The target was a putative CheW protein from Ectothiorhodospiraceae.

Target sequence: MSDAQESLSCFIVPVTEHHLLLPQPAVAEVVTQQFMREIPGAPPWLTGLVEWRNEQVPVVSVETLMGAAPEPRNRLQRMLVMHGLEQFPGLTYYALQVRGIPHPLKIRPQDLEASSEPDPGDGSIARRVRASGVTCLIPTLERIEGLLKEYLQRL

Starting binder sequence: KEKEKLRELLEELIRLLLKRYDESIKEDEKEFKKEMKKLRGKKGDEEEEELEERIRKKIRFDRKRFWEIFKLWVEIWFLLEKLNKQ

A model of the two together, with the target as the first chain:
């Protein structure tokens, strides 16, 4: 109860070439390392599956969705388990592939600055911002979940 | 102009909405843990499963609303910044 200005709890999430900005309520768990299985025939952005809390959770690379080349496969992956926001059956959770340790941060509106860089144009990024001096991407979580739904329905 | 007053009202409205849903999520998660602890020593039944599902559905709904309002908060903030610099 220290002042009138409230802040939002977020994570700044390192990926290979970028940082993501995500509000904490969208994140289920930060997972430090987990064995990932490949999915034969999957699109490049769907990097694999992990077993997490007795569920098979699909792992997505946000940067590959943006057009980056897929990184070489590693058996152990750090990931950020996300709550499924769109309520699709069979998609209670999914994960984002991360490169480093997500950093918790409390952000006020004045801590954000607009970025002049253009968005990639495929709809995978909702906004580019600077947060506390770090250029971050806010991914379009609905699009990611929609792509996962479409893929899973084809199986 | 009245633009500054409108800006302050929009910021306050968005902030209150984000706070409402964030607090609701946290309160429901805490209550869920408490209710699941009470049920640990009892045989499960259909009413226990229905309660669990109702609470989980509410939490998921509040998360989606929080996400939607979070995106609006970012966009409104930047639009207002552009208007102030004009």
């Amino acid at each position: 109860m220290s002042d009138a200005q409230e802040s939002l709890s977020c994570f700044i999430v390192p990926v290979t070439e970028h940082h993501l900005l995500l509000p904490q309520p969208a994140v289920a768990e930060v997972v430090t390392q987990q064995f990932m299985r490949e999915i034969p025939g999957a699109p490049p952005w769907l990097t694999g599956l992990v077993e997490w809390r007795n569920e098979q959770v699909p792992v997505v690379s946000v940067e590959t969705l943006m057009g980056a080349a897929p990184e070489p496969r590693n058996r152990l992956q750090r990931m950020l388990v996300m709550h499924g926001l769109e309520q699709f059956p069979g998609l209670t959770y999914y994960a984002l592939q991360v490169r480093g340790i997500p950093h918790p941060l409390k952000i006020r509106p004045q801590d954000l600055e607009a970025s002049s860089e253009p968005d990639p144009g495929d709809g995978s990024i909702a906004r580019r911002v600077r947060a506390s001096g770090v250029t971050c991407l806010i991914p379009t979580l609905e699009r990611i979940e929609g792509l996962l739904k479409e893929y899973l329905q084809r199986l | 102009k009245e633009k500054e007053k409108l800006r302050e009202l929009l910021e306050e409205l968005i902030r209150l909405l984000l706070k409402r849903y964030d607090e609701s999520i946290k309160e429901d998660e805490k209550e869920f843990k408490k209710e699941m602890k009470k049920l640990r020593g009892k045989k499960g039944d259909e009413e226990e499963e229905e309660l669990e599902e109702r609470i989980r559905k509410k939490i998921r709904f509040d998360r989606k609303r929080f996400w939607e309002i979070f995106k609006l908060w970012v966009e409104i903030w930047f639009l207002l910044e552009k208007l102030n610099k004009q």

All structures and changes in binding described here were computed, not measured.

The first variant changed the binder's Leu51 to Glu, Phe66 to His, Trp67 to Phe and Glu75 to Ser. Against the starting design, its parent sequence, it was predicted to tie on binding. Phe67 kept Trp's hydrophobic partners but lost its hydrogen bond to target Glu142, while Ser75 traded a salt bridge with target Arg127 for a hydrogen bond. New contacts from binder Phe70 to target Cys10 and Leu21 may have compensated. The parent was kept.

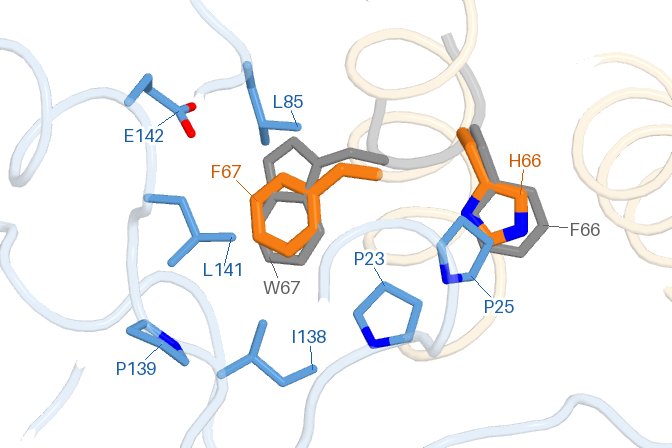
Trp67 to Phe and Phe66 to His near target Pro23, Pro25 and Glu142, with old side chains gray, new ones orange and target residues blue. Here and below, any dashes link polar atoms that lie close in one sampled model; only those that persist from model to model count as bonds in the text.

The variant with Arg60 to Tyr, Lys64 to His, Trp73 to Tyr and Phe78 to His was predicted to bind far less tightly than the parent. It could not be placed reliably on the target, so no single cause could be identified. The original residues had reached widely, including a salt bridge from Lys64 to target Glu86 and nonpolar contacts from Trp73 and Phe78 to target Leu112.

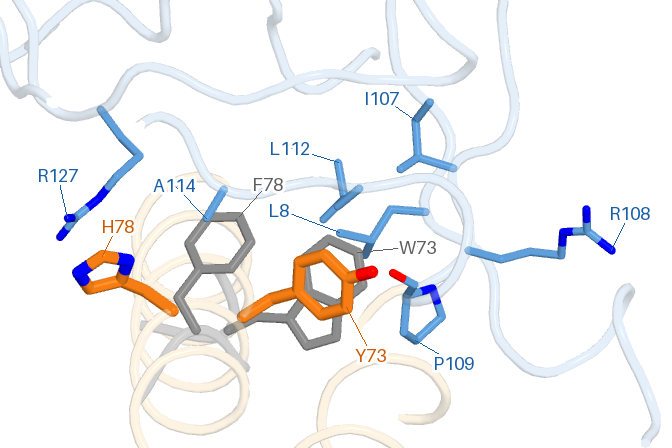
Trp73 to Tyr and Phe78 to His near target Leu8, Pro109, Leu112 and Arg127.

Next came Arg15 to Tyr with Trp77 to Tyr, giving a binder predicted to be about as tight as the parent. Tyr15 gave up a salt bridge to target Glu6 but hydrogen-bonded to the backbone of target Ser7. Tyr77 moved a backbone hydrogen bond from target Pro109 to Leu112. These exchanges may have balanced, and neither substitution was kept.

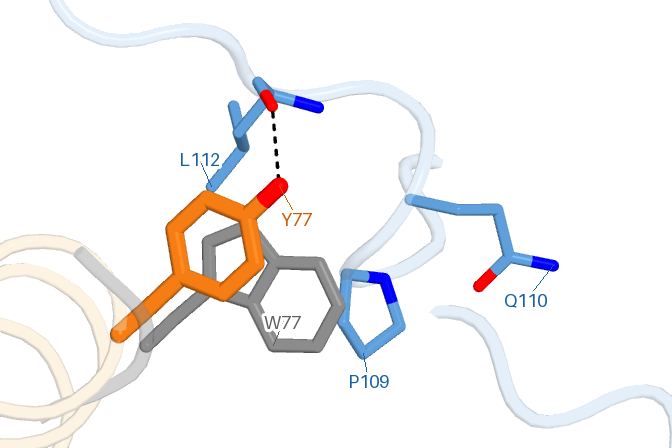
Trp77 to Tyr beside target Pro109, Gln110 and Leu112.

Against the parent, Ile25 to Asn with Phe61 to Met lost on predicted binding. The original side chains had only grazed target Pro25 and Gln87, respectively, and their replacements made no lasting contact. Binder Arg15 also lost its salt bridge, so the effect may have been indirect, perhaps through altered support of the binder's helices.

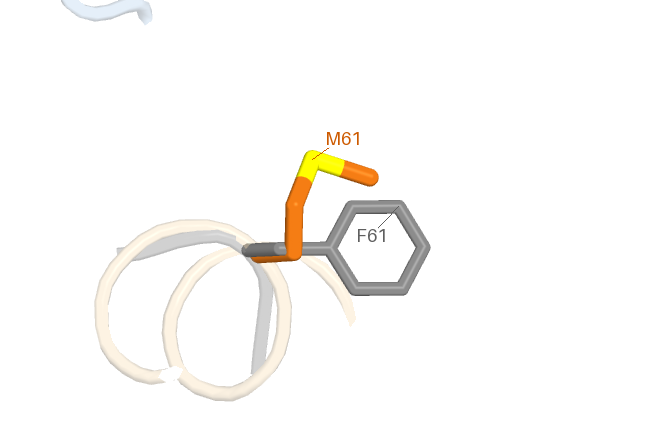
Phe61 to Met, with no target residue close enough to be drawn.

The Leu6 to Arg and Arg15 to Tyr variant was predicted to bind about as tightly as the parent, which stayed in place. Position 6 lay away from the target. Tyr15 rested along target Glu6, Ser7 and Leu8, and this broader contact plausibly offset the lost salt bridge.

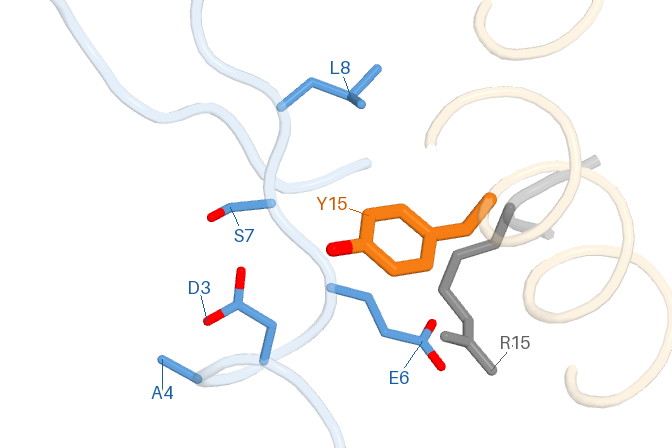
Arg15 to Tyr beside target Glu6, Ser7 and Leu8.

Arg15 to Tyr was then evaluated with Asp22 to Glu, and the result was a tighter predicted binder. Tyr15 lay along the same stretch, while Glu22, one methylene longer than Asp, settled against target Pro25. Since the earlier Tyr15 variants had tied, that extra reach may have helped, although Glu22 was never tested alone. This variant became the parent sequence.

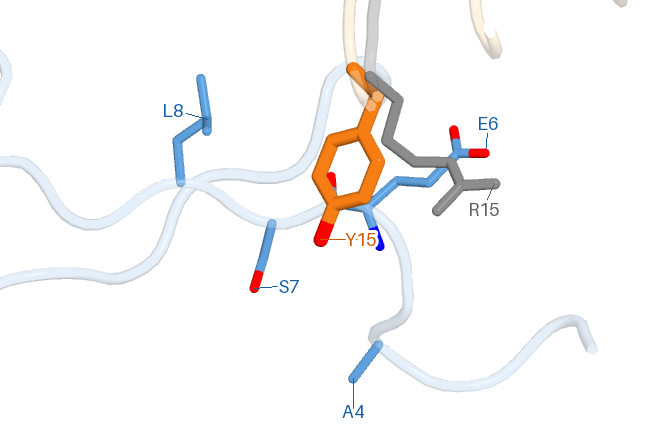
Arg15 to Tyr near target Ala4, Glu6, Ser7 and Leu8.

Against this parent, the combination of Glu12 to Lys, Phe66 to His, Trp67 to Phe and Phe78 to Leu won on predicted binding and was carried forward. His66 and Phe67 preserved the contacts around target Pro23, and binder Phe70 again reached target Cys10 and Leu21, perhaps given room by smaller neighbors. Leu78 kept the contacts with target Leu112 and Val129 while leaving Arg127. Lys12 made no steady contact but removed a negative charge near target Glu6. His66 and Phe67 had earlier been part of a tie, so the accompanying changes probably mattered.

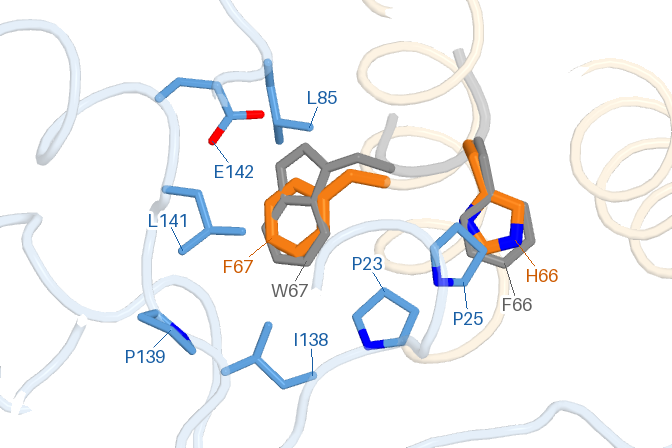
Trp67 to Phe and Phe66 to His near target Pro23, Pro25, Leu85 and Ile138.

The variant with Leu18 to Ile, Ser24 to Lys, Trp77 to Tyr and Asn84 to Arg was predicted to bind more tightly and became the new parent. The contacts did not explain the gain. Ile18 still met target Leu8, Tyr77 stayed against target Pro109 and Leu112 without Trp's backbone hydrogen bonds, and positions 24 and 84 lay outside the interface. Binder Glu22 even lost its close fit with target Pro25.

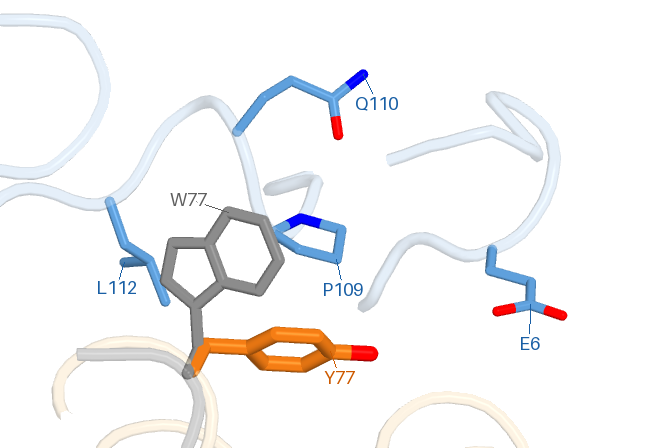
Trp77 to Tyr near target Glu6, Pro109, Gln110 and Leu112.

Evaluating Glu8 to Gln, Tyr15 to Gln, Glu75 to Asp and Tyr77 to Ile gave a looser predicted binder. Gln15 hydrogen-bonded to the backbone of target Glu6 but lacked the ring's contact with target Ser7 and Leu8. Asp75 and Ile77 kept their predecessors' partners, so lost surface at position 15 was one plausible cause.

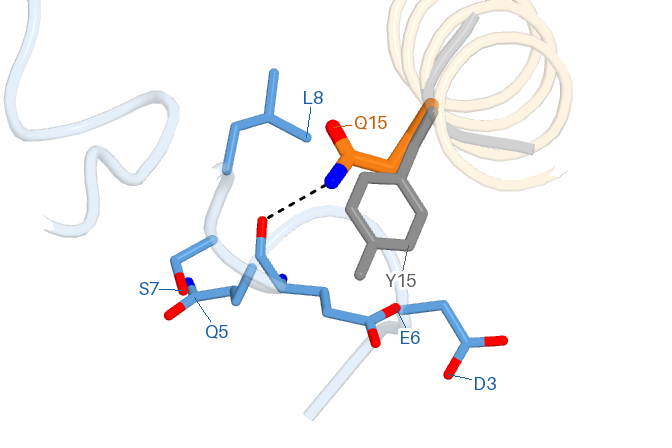
Tyr15 to Gln beside target Glu6, Ser7 and Leu8.

Against the parent, Lys64 to Leu, His66 to Tyr, Trp73 to Phe and Tyr77 to Trp together lost heavily on predicted binding. Leu64 could not form the salt bridge to target Glu86. Trp73 had spanned target Leu8, Ile107, Arg108, Pro109 and Leu112, whereas the smaller Phe reached only Leu8. Positions 66 and 77 kept their partners, which pointed toward the other substitutions.

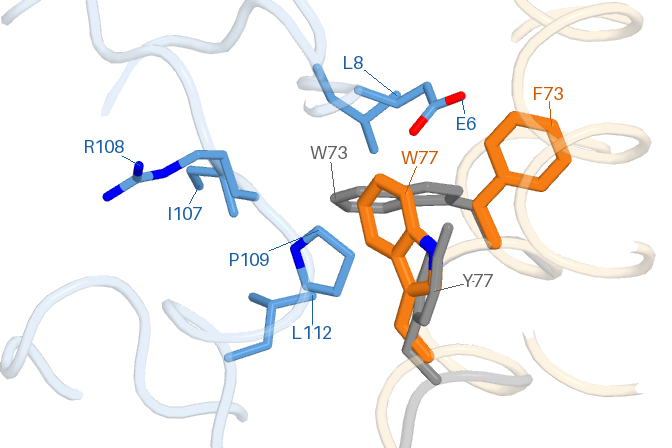
Trp73 to Phe and Tyr77 to Trp near target Leu8, Ile107, Pro109 and Leu112.

The variant carrying Ile18 to Tyr, Trp73 to Tyr, Glu75 to Tyr and Tyr77 to Ala was predicted to bind less tightly. Tyr73 hydrogen-bonded to the target backbone at Glu6 and Ile107 but covered less surface than Trp. Tyr75 lost the salt bridge to target Arg127. Tyr18 spread over target Ser7 and Leu8 as binder Tyr15 left them, suggesting that the rings competed for the same space.

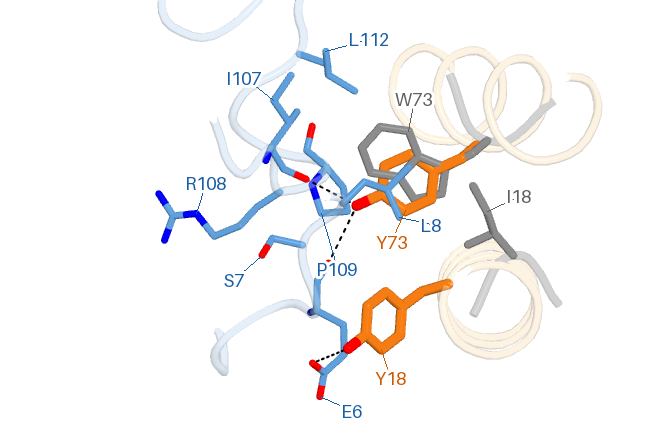
Trp73 to Tyr and Ile18 to Tyr near target Glu6, Ser7, Leu8 and Ile107.

His66 to Trp with Phe70 to Met produced a far looser predicted binder, with no trustworthy model of the complex. Phe70 had sat among target Leu8, Cys10, Leu21, Pro23 and Ile138. Flexible Met may have filled that hydrophobic patch poorly, or bulky Trp may have crowded target Pro23 and Pro25.

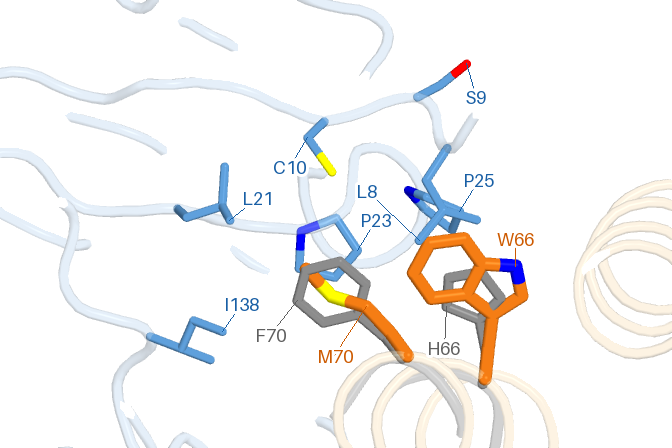
Phe70 to Met and His66 to Trp near target Cys10, Leu21, Pro23 and Pro25.

Against the parent, Lys26 to Glu with Glu49 to Lys tied on predicted binding and was not kept. Neither position held the target before or after, which probably explained why reversing their charges mattered little.

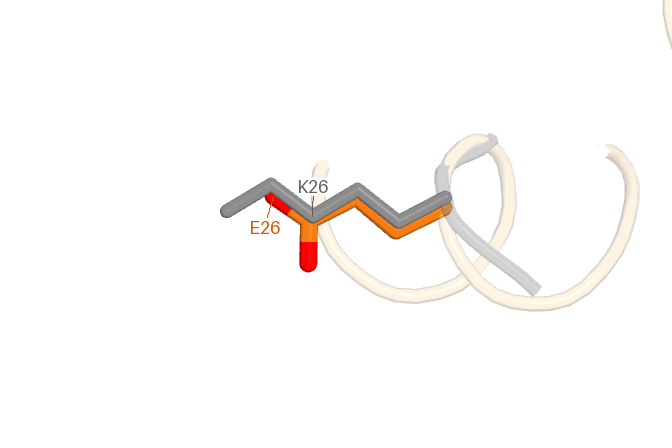
Lys26 to Glu, with no target residue within drawing range.

The variant with Glu22 to Lys, Glu53 to Asp, Lys64 to His and Phe70 to Leu was predicted to bind much less tightly, and its position on the target was uncertain. Positions 22 and 53 had been marginal. The likelier causes were mostly neutral His replacing the charged partner of target Glu86, and Leu replacing the ring in the hydrophobic patch.

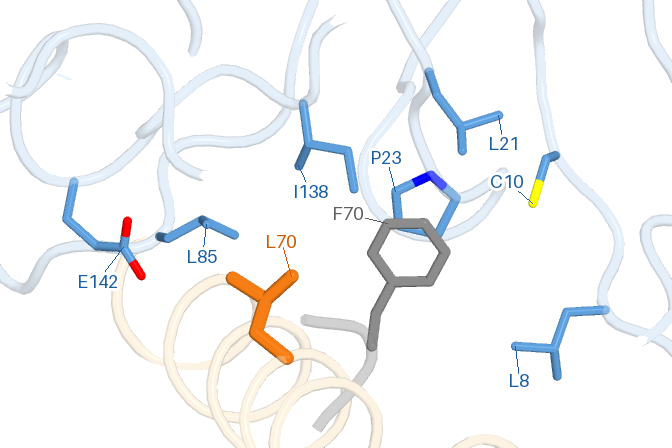
Phe70 to Leu, laid onto the earlier design's pose, near target Leu8, Cys10, Leu21 and Ile138.

Next evaluated were Leu51 to Glu, Lys57 to Glu, Lys71 to Val and Glu75 to Ser, yielding a looser predicted binder. Glu57 still met target Gln87, but the salt bridges from Lys71 to target Glu142 and from Glu75 to target Arg127 both vanished. Glu51 and Ser75 had appeared in an earlier tie, making position 71, or the combined loss, a reasonable suspect.

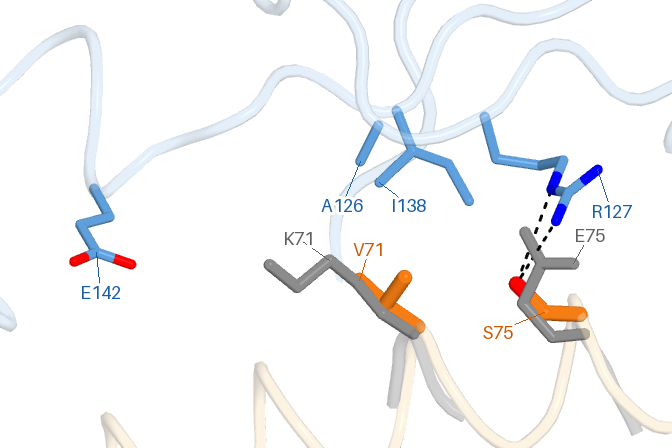
Lys71 to Val and Glu75 to Ser near target Ala126, Arg127, Ile138 and Glu142.

Against the parent, Glu8 to Pro, Lys71 to Phe, Glu75 to Asp and Leu78 to Asp lost by a wide margin on predicted binding. Phe71 reached target Arg127 and Ile138 at the expense of its salt bridge, while Asp75 kept its own. Asp78 abandoned target Leu112 and Val129, nonpolar partners ill suited to a charge. Pro8 may also have disturbed the binder's first helix.

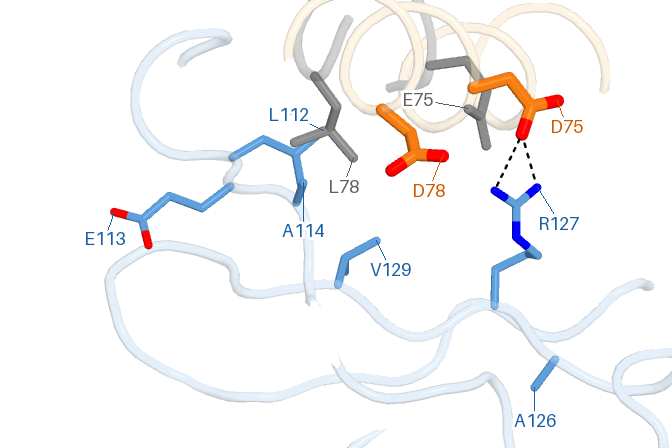
Leu78 to Asp and Glu75 to Asp near target Leu112, Ala114, Arg127 and Val129.

The Ile18 to Lys, Ile25 to Leu, Arg60 to Lys and Glu68 to Tyr variant was predicted to bind far less tightly. Lys18 and Lys60 formed salt bridges with target Glu6 and Glu86, respectively, and Tyr68 removed a like charge near target Glu142. However, the binder shifted, and positions 15 and 18 both left target Leu8. Better charge pairing apparently could not make up for the disrupted fit.

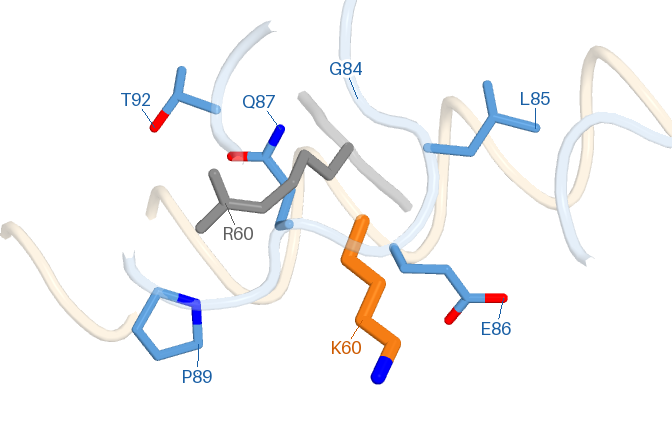
Arg60 to Lys beside target Leu85, Glu86 and Gln87.

Glu8 to Met, Arg60 to His, Arg63 to Phe and Leu78 to Trp together gave a far looser predicted binder. His60 still hydrogen-bonded to target Gln87, but Phe63 could not reproduce Arg's hydrogen bonds to target His83 and the Pro25 backbone. Trp78 left target Leu112 and Val129, perhaps being too large for that spot.

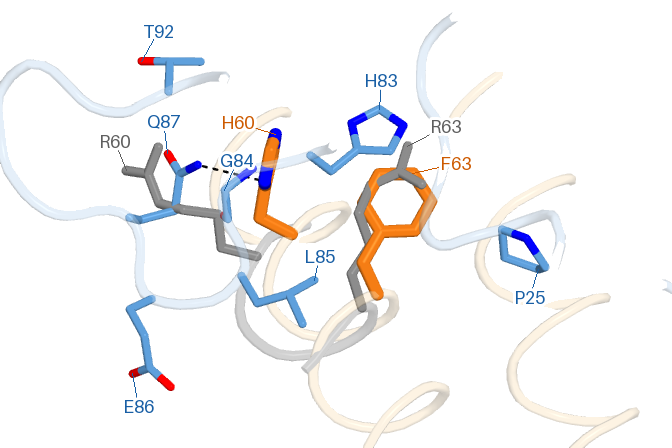
Arg60 to His and Arg63 to Phe near target Pro25, His83, Glu86 and Gln87.

The best design overall was therefore the parent established by the eighth variant, predicted to bind far more tightly than the start. It carried Lys12, Tyr15, Ile18, Glu22, Lys24, His66, Phe67, Tyr77, Leu78 and Arg84.

Final binder sequence: KEKEKLRELLEKLIYLLIKRYEEKIKEDEKEFKKEMKKLRGKKGDEEEEELEERIRKKIRFDRKRHFEIFKLWVEIYLLLEKLRKQ

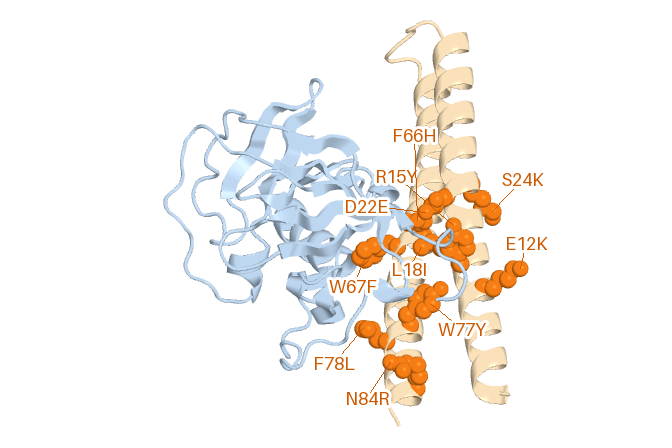
The final complex, with the target pale blue, the binder pale orange and side chains differing from the start as orange spheres.

For this target, the predictions favored a largely hydrophobic face on the binder's second helix. Phe70 filled the patch around target Leu21, Pro23 and Ile138, flanked by moderately sized rings at 66 and 67. Trp73 spanned target Leu8 to Leu112, with Tyr77 and nonpolar Leu78 alongside. On the first helix, Tyr15 and Ile18 covered target Leu8.

Around that face, the predictions favored Arg60 and Arg63 for hydrogen bonds to target Gln87 and His83, Lys64 and Lys71 opposite target Glu86 and Glu142, and, less strictly, Glu75 opposite target Arg127. They disfavored variants that shrank positions 70 or 73, enlarged His66, placed charge or excess bulk at 78, or gave up hydrophobic contact for new salt bridges. Because substitutions were tested in groups, each single-position preference remained an inference.